# Mutating a minibinder against Psyllidae adipose-secreted signaling protein

The target is adipose-secreted signaling protein from Psyllidae, or possibly one domain of it.

Target sequence: MSEKGGDHQHKVRFDQNEENNAISVERQIEPENSFIVHLGFLKINHYYAIEFPILKSQLSSSPAILSDISKAKNTAHCKLIAVRSLPTEFLFQIELYAHTESLLTETIVSPNLELNFVAQVLGKNKGTPLVKDGIHILHTSHPSHPHLNADNLDDSGDSSS

Starting binder: QSNEEIMKEELIEQLEKAEKKLIKEGKIKELKEGKKEYKKRAKNGDPNEMADALSNFYIKVFQ

The predicted pose of the binder on its target:
């Protein structure tokens, strides 16, 4: 039995990962203008900037989307920062705190749009994942974020380890 | 162990936990349907597709 020793030469990763590394955005049948945004793997206690498109052709009432930003119902850990209108798509920018291990879900709701973000969050001892295109680490959950500093849970990372 | 293997092992572990929870709650129909959709989407073994499939399984079962 030949081991997978050749696999650490990264030949398979080079050929596959570039095309499969995009954020997958799936339109739900109901409710209208509801999407699942698949973020892939994230790391516990990291803050991420996330940018992804939604095609204007996938939206039933697209003209109202830009005015929705100020009405978005953010969560404590997921905030809609900006939406840009491009010729065929809207480009969404959000910030997300990966606050729980395993399955993370966060939903942002506005009058004309529902965004259901989902991620698989690796715990402290599971390594650092490769993030999808459009995802960037902003910082870790050290106490530089004022409203998160009020929660002792945010400091659970044991800074000494 | 490669980053891809770590991610796949995590996904398998999380799927097993979800299955056990559904069995404990008596949601066998939801389990069978969700596993079928998961396997269909995860068939190529790509960790990102497997992650997306697991997330879809949870959303359909727990919404």
């Amino acid at each position: 039995m030949s081991e997978k020793g050749g696999d650490h030469q990264h030949k398979v990763r080079f050929d596959q990962n570039e095309e499969n590394n995009a954020i997958s955005v799936e339109r739900q049948i109901e409710p209208e203008n509801s999407f699942i945004v698949h973020l892939g793997f994230l790391k516990i206690n990291h803050y991420y900037a996330i940018e992804f498109p939604i095609l204007k052709s996938q939206l039933s009432s697209s003209p109202a989307i830009l005015s929705d930003i100020s009405k978005a119902k953010n969560t404590a850990h997921c905030k809609l920062i900006a939406v840009r209108s491009l010729p065929t798509e809207f480009l969404f920018q959000i910030e997300l705190y990966a606050h729980t291990e395993s399955l993370l879900t966060e939903t942002i709701v506005s009058p004309n749009l529902e965004l259901n973000f989902v991620a698989q969050v690796l715990g402290k001892n599971k390594g650092t994942p490769l993030v999808k295109d459009g995802i960037h680490i902003l910082h870790t959950s050290h106490p530089s974020h004022p409203h998160l500093n009020a929660d002792n849970l945010d400091d659970s990372g044991d800074s000494s380890s | 162990q490669s980053n891809e293997e770590i991610m796949k092992e995590e996904l398998i572990e999380q799927l097993e936990k979800a299955e056990k929870k559904l069995i404990k709650e008596g949601k066998i129909k939801e389990l069978k349907e969700g596993k079928k959709e998961y396997k269909k989407r995860a068939k190529n073994g790509d960790p990102n597709e497997m992650a997306d499939a697991l997330s879809n399984f949870y959303i359909k079962v727990f919404q």

All structures here are computer models, and every binding effect was predicted from them rather than measured.

## A51→L and I59→V

Both mutations were in the binder's third helix, where A51 rested on target F41 and I59 on target I36 and V118. Predicted binding under this pair was impaired, so the starting design remained the current lead. The mutant had no reliable docked position, which left no contacts to show whether the larger residue at 51, the smaller one at 59 or the combination was responsible.

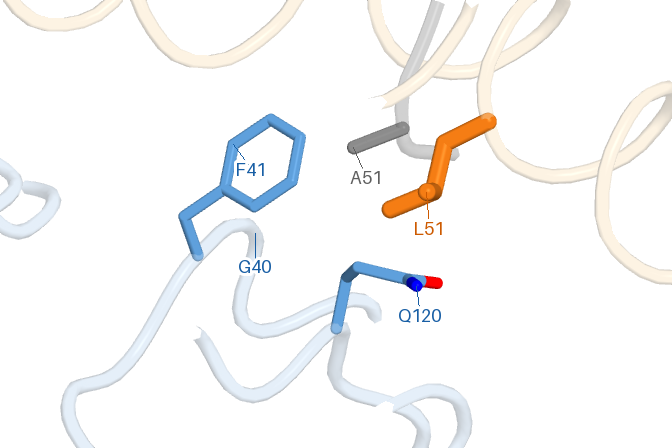
A51→L beside target G40, F41 and Q120, with the old side chain gray, the new one orange and target residues blue. The close-ups each come from a single predicted structure, whose polar contacts are dashed; the text follows the consensus of the predictions, so the two can differ.

## E25→Q and K43→E

Binder E25, in the first helix, and K43, in the second, had no lasting contact with the target. Predicted affinity improved, and this mutant became the current lead. Neither new side chain engaged the target either, so the contacts did not explain the gain.

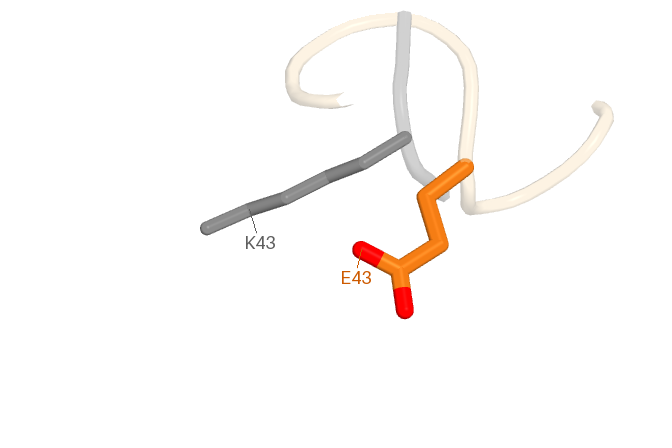
K43→E, with no target residue near enough to draw.

## L11→P and N44→K

Binder L11, in the first helix, lay against target F41 and Q120, while loop residue N44 had no regular partner. The computed consequence for complex formation was a large loss, and the lead stayed. No convincing binding mode emerged. Proline lacks the backbone NH that a helix needs, so it probably disturbed the helix as well as removing leucine's contacts, though N44→K was not tested separately.

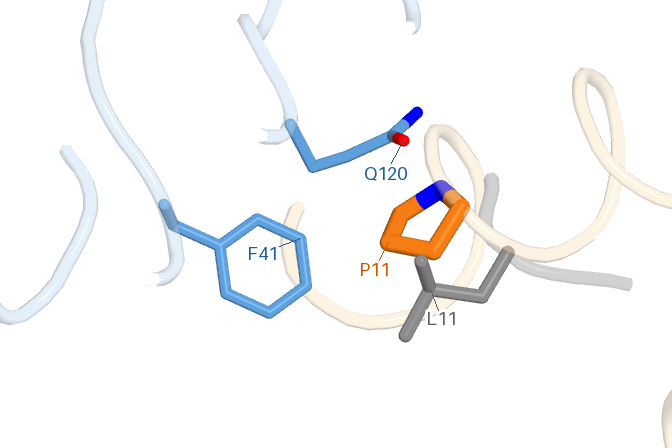
L11→P overlaid on the lead's pose, near target F41 and Q120.

## L11→R and S55→L

This mutant replaced binder L11 again, along with S55, a third-helix residue that sat against target V118. In silico, affinity fell far below the current lead's, and the model could not place the binder with confidence. Arginine would bring charge to an aromatic surface, and leucine might crowd the space that serine occupied. Either could have caused the loss.

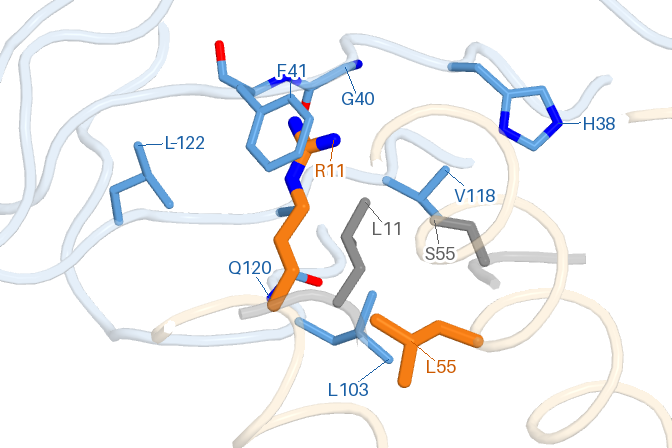
S55→L and L11→R overlaid on the lead's pose, near target H38, F41, V118 and Q120.

## M7→L, A18→I, N56→S and I59→V

In the binder's first helix, M7 touched target F41, L122 and P129, and A18 had no steady partner. In the third, N56 hydrogen-bonded to target E26 and H38, and I59 contacted I36 and V118. Predicted binding was greatly improved, and all four mutations were carried forward.

L7 kept target F41 and L122, S56 kept the hydrogen bonds, V59 kept I36, and I18 stayed off the interface. Elsewhere, the backbone of binder A51 gained a hydrogen bond to target Q120, and binder Y58 reached T105. Shorter side chains may have let the helices settle closer to the target's strands, but no single mutation could be credited.

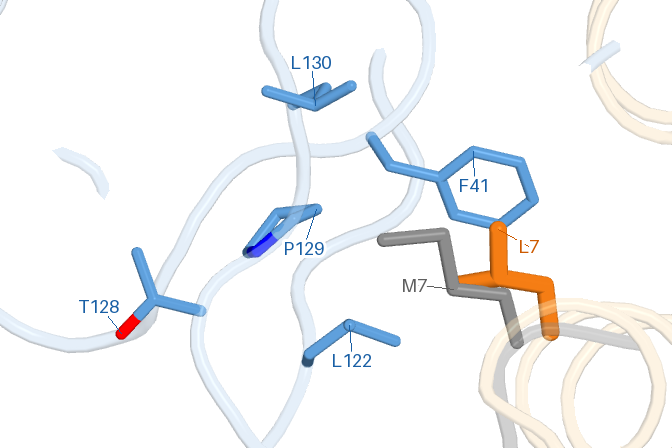
M7→L near target F41, L122 and P129.

## S55→Y and Y58→M

Binder S55 now both touched target V118 and hydrogen-bonded to Q120, while Y58 lay on target L103 and T105. Predicted affinity was severely compromised, and both mutations were dropped. No dependable pose was found. As with leucine earlier, position 55 may have lacked room for the bulk, and methionine also gave up the broad ring at 58.

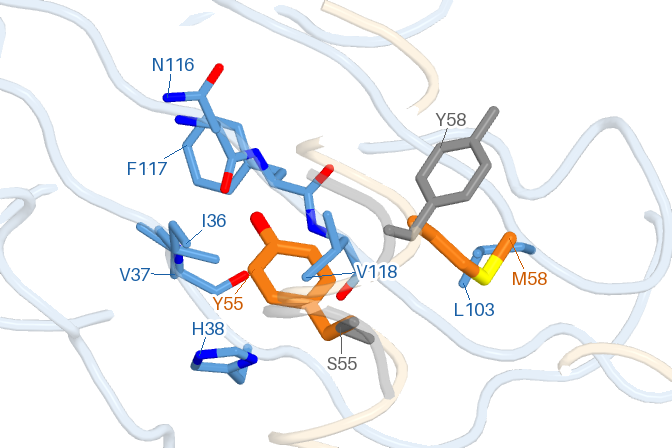
S55→Y and Y58→M overlaid on the lead's pose, near target H38, L103 and V118.

## E4→Y and N44→G

Neither binder E4, early in the first helix, nor loop residue N44 consistently touched the target. The computed effect on complex formation was a gain, making this the current lead. Y4 leaned on target Q16, G44 grazed V12, and binder S2 gained a hydrogen bond to the backbone of target K126. The tyrosine may have extended the interface and the glycine may have relaxed the loop, but their contributions were not separated.

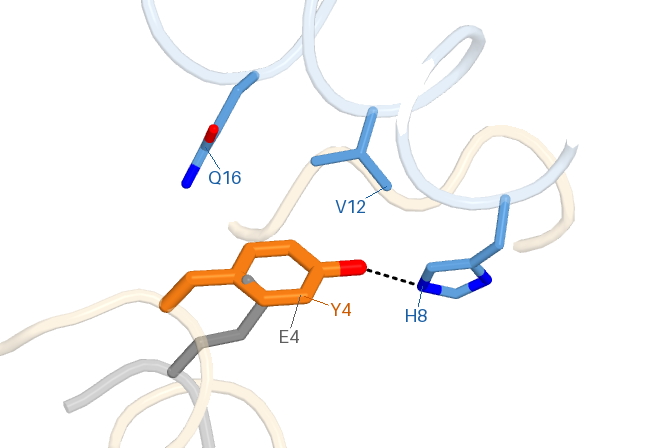
E4→Y near target H8, V12 and Q16.

## E10→R, L11→M, Q14→I and K17→R

These mutations ran along the binder's first helix. E10 touched target L122 and formed a salt bridge with K126, L11 lay on F41 and Q120, Q14 met S102 and Q120, and K17 brushed S102. In silico, affinity declined sharply, and the lead was kept.

The binder shifted. R10 turned to target S102, Q120 and the V121 backbone, I14 met L103, and M11 and R17 held no steady contacts. Binder S2 and E13 both lost their bonds to target K126. A positive charge near that lysine, together with the loss of leucine's packing at 11, plausibly displaced the helix.

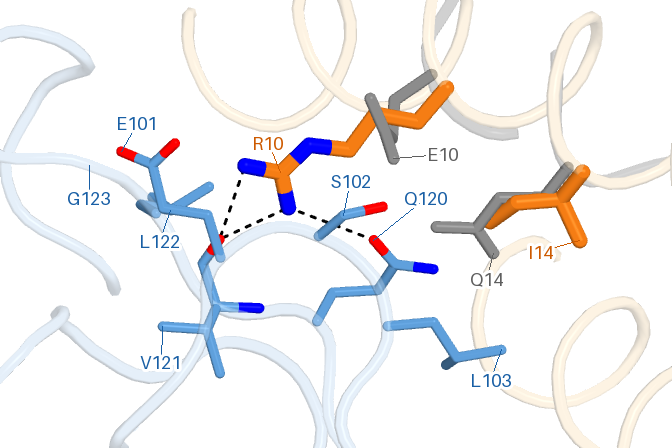
E10→R and Q14→I near target S102, L103, Q120 and V121, with the old binder overlaid on the new pose.

## Q1→E, L11→Q, R41→P and E43→D

Binder Q1 skimmed target T128, and L11 sat on F41 and Q120. In the second helix, R41 lightly touched target E26 and E43 had no partner. Predicted binding was badly impaired, so none of these was kept.

In a shifted pose, Q11 touched target F41 and L122, while the other new residues made no stable contact. Binder L15 moved onto F41 and Q120, and L7 lost F41. The first helix seemed to have slid, perhaps because glutamine was a poor substitute for leucine. The proline could also have distorted the second helix.

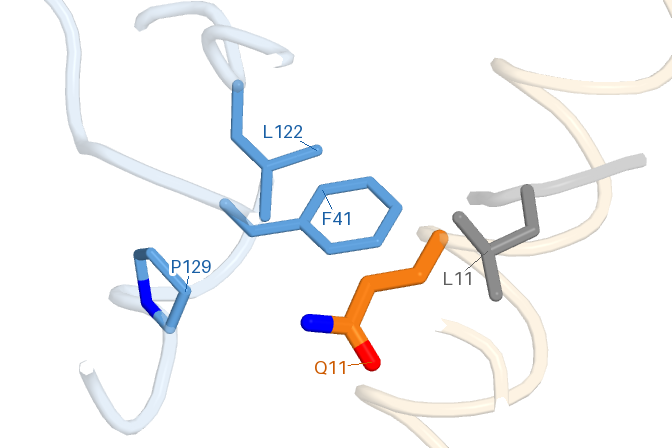
L11→Q near target F41, L122 and P129, with the old binder overlaid on the new pose.

## L11→K and S55→E

Binder L11 and S55 both contacted target Q120, with L11 also on F41 and S55 on V118. Predicted affinity was heavily compromised, and the lead stood. The complex had no trustworthy pose. Both mutations put charge against largely nonpolar surface, where the cost of shedding water would probably go unrepaid.

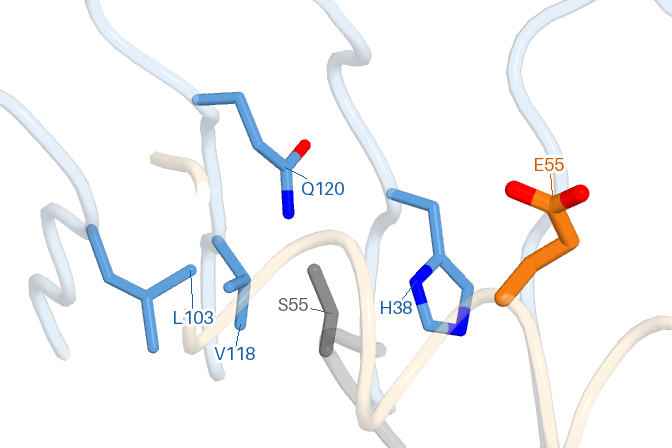
S55→E overlaid on the lead's pose, near target H38, L103, V118 and Q120.

## K39→D and A51→L

Binder K39, in the second helix, had no steady target contact. A51 touched target F41 and Q120 and hydrogen-bonded to Q120 through its backbone. The modelled consequence was a large loss, and the pair was discarded.

L51 covered target G40, F41 and Q120 but lacked the backbone bond, and binder S2 and E13 let go of K126. Leucine evidently could fit, though perhaps at a cost to the first helix's contacts. Aspartate, a poor helix former, may have added its own penalty.

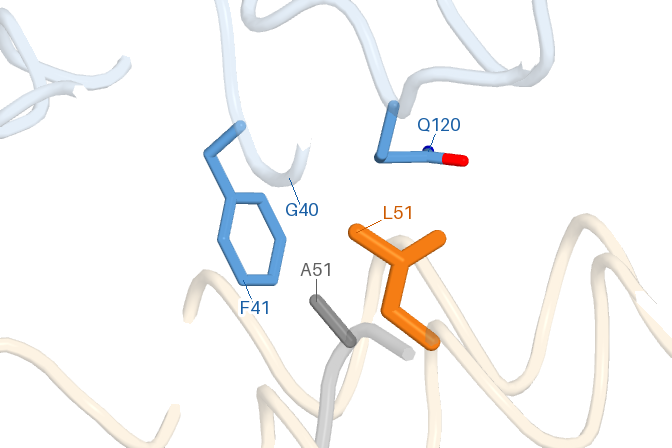
A51→L against target G40, F41 and Q120.

## P47→V and A51→L

Binder P47, at the start of the third helix, shared target F41 with A51. In silico, this mutant fell far short of the current lead and was set aside. V47 still touched F41, and L51 again covered G40, F41 and Q120. However, the pose moved, the same bonds to target K126 disappeared, and binder N48 left K132. Reshaping both neighbors of F41 at once may have unseated the binder.

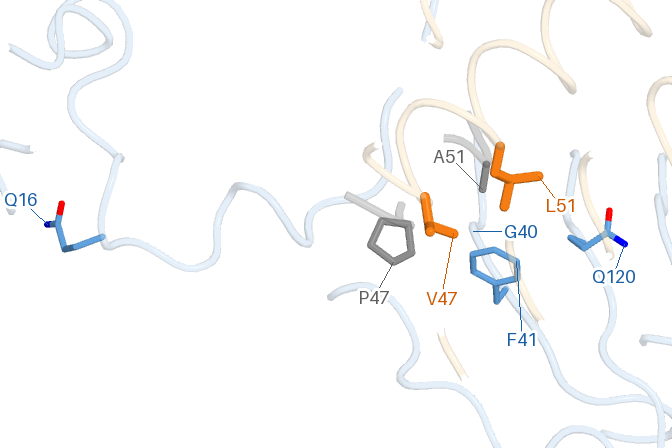
A51→L and P47→V near target Q16, G40, F41 and Q120.

## L7→Y and S55→G

Binder L7 nestled against target F41 and L122, and S55 held V118 and Q120. Predicted binding was impaired, leaving the lead unchanged. Y7 kept leucine's partners, but G55 only grazed target H38 and V118. The pose shifted, with binder E10 leaving L122 and S2 and E13 leaving K126. The larger ring may have nudged the first helix, while glycine gave up serine's hydrogen bond and probably loosened the third.

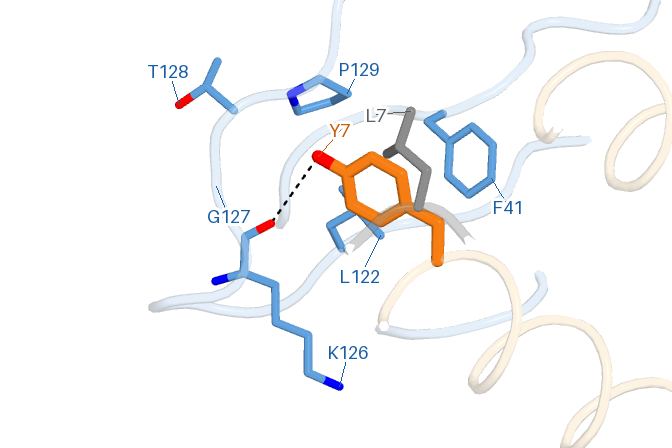
L7→Y near target F41, L122, K126 and P129.

## R41→E and Q63→H

Both binder residues made only glancing contacts, R41 with target E26 and the terminal Q63 with Q28. Predicted affinity was compromised, and neither mutation was retained. H63 gained a hydrogen bond to target N116, while E41 had no lasting contact. Repulsion between the new glutamate and target E26 may have outweighed a bond made by a flexible chain end.

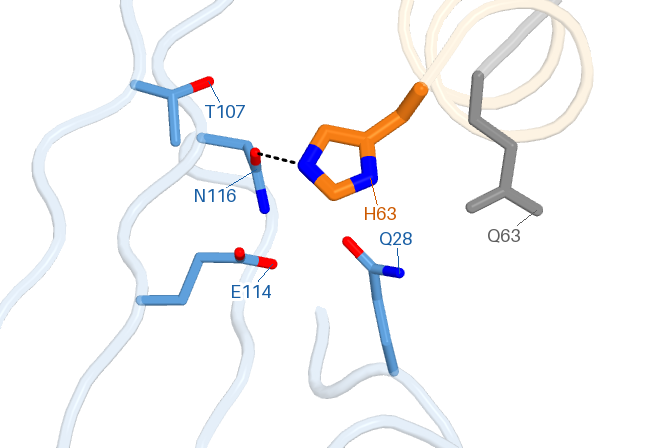
Q63→H near target Q28, T107, E114 and N116.

## E10→Y and P47→N

Binder E10 touched target L122 and paired with K126, and P47 rested on F41. The computed result for complex formation was a large loss, so the lead held.

Y10 spread over target F41, S102, Q120 and L122 and hydrogen-bonded to the S102 and V121 backbones, while N47 stayed on F41. But binder Q14's contact and A51's backbone bond with target Q120 were lost, as was S2's bond to K126. The tyrosine may have won its contacts at its neighbors' expense, or proline may have mattered for starting the third helix.

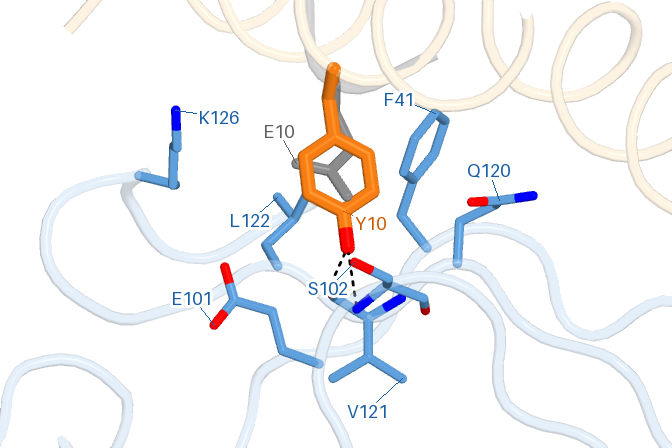
E10→Y near target F41, S102, Q120, V121 and L122.

## L11→Q, G44→A, D52→E and Y58→F

Binder L11 lay on target F41 and Q120, and G44 brushed V12. In the third helix, D52 touched target H38 and formed a salt bridge with K132, while Y58 covered L103 and T105. In silico, affinity dropped steeply, and the mutant was rejected.

E52 and F58 preserved their contacts, but Q11 only skimmed its partners and A44 lost V12. The binder shifted, and its first helix lost contacts with target L122 and K126. L11→Q was the likeliest cause, given the earlier results at that position.

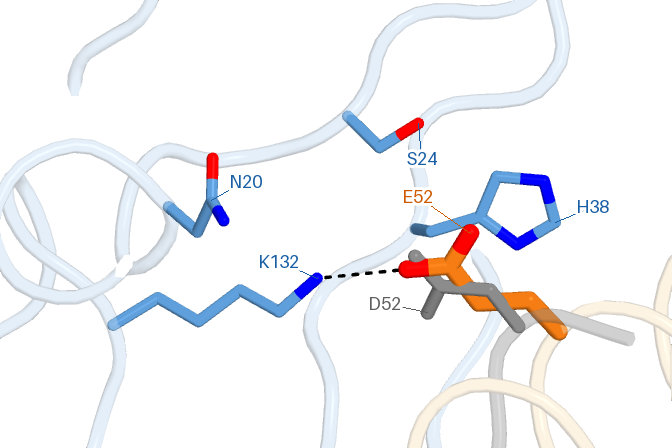
D52→E near target N20, S24, H38 and K132.

## E10→V and A51→L

Binder E10 touched target L122 and formed its salt bridge with K126, while A51 sat on F41 and Q120, with a backbone bond to the latter. Predicted binding under this pair was improved, and it became the current lead.

V10 fitted against target Q120, L122 and K126, L51 covered G40, F41 and Q120, and binder L54 reached L103. The gain came despite losing the salt bridges to target K126 and binder N48's contact with K132. A51→L had appeared only in losing mutants until then. Compact, nonpolar valine may have let the first helix accommodate it, although E10→V was never tried alone.

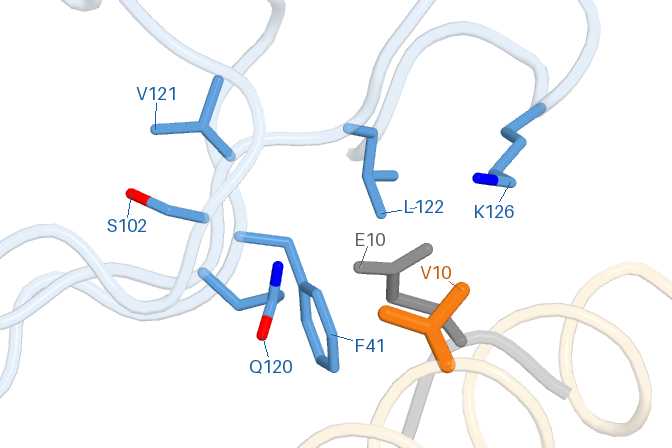
E10→V near target Q120, L122 and K126.

## The resulting design

That mutant was the best overall, with a confidently modelled interface and far better predicted binding than the start. It carried E4→Y, M7→L, E10→V, A18→I, E25→Q, K43→E, N44→G, A51→L, N56→S and I59→V.

Final binder: QSNYEILKEVLIEQLEKIEKKLIKQGKIKELKEGKKEYKKRAEGGDPNEMLDALSSFYVKVFQ

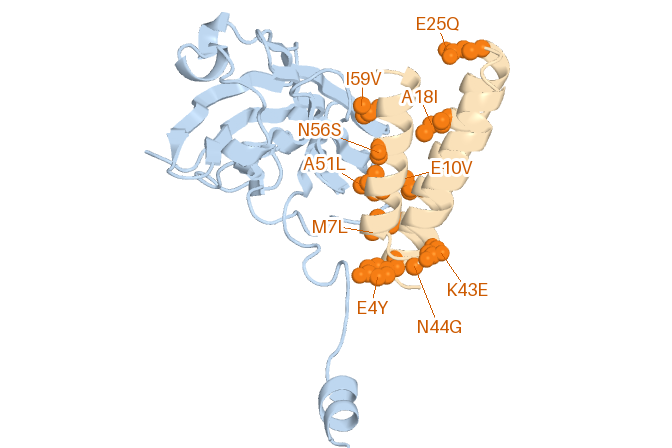
The final complex, with the target pale blue, the binder pale orange and mutated side chains as orange spheres.

## What this target wants

The predictions favored aliphatic side chains around target F41, Q120 and L122, supplied by binder L7, V10, L11, P47 and L51. Every mutant that replaced L11 fared far worse, although each carried other mutations too. Valine suited position 10 better than the arginine or tyrosine combinations did, and leucine at 51 was favored only alongside that valine.

Along the third helix, the models preferred a small serine at 55 against target V118, a ring at 58 over L103 and T105, and an aliphatic residue at 59 on I36. The polar edge was served by binder D52 pairing with target K132, and by R41 and S56 engaging target E26.

The predictions argued against charge at 11 or 55, bulk or glycine at 55, proline in mid-helix, and an acidic residue at 41. Extra contacts were no guarantee of a predicted gain, especially when the binder's pose shifted.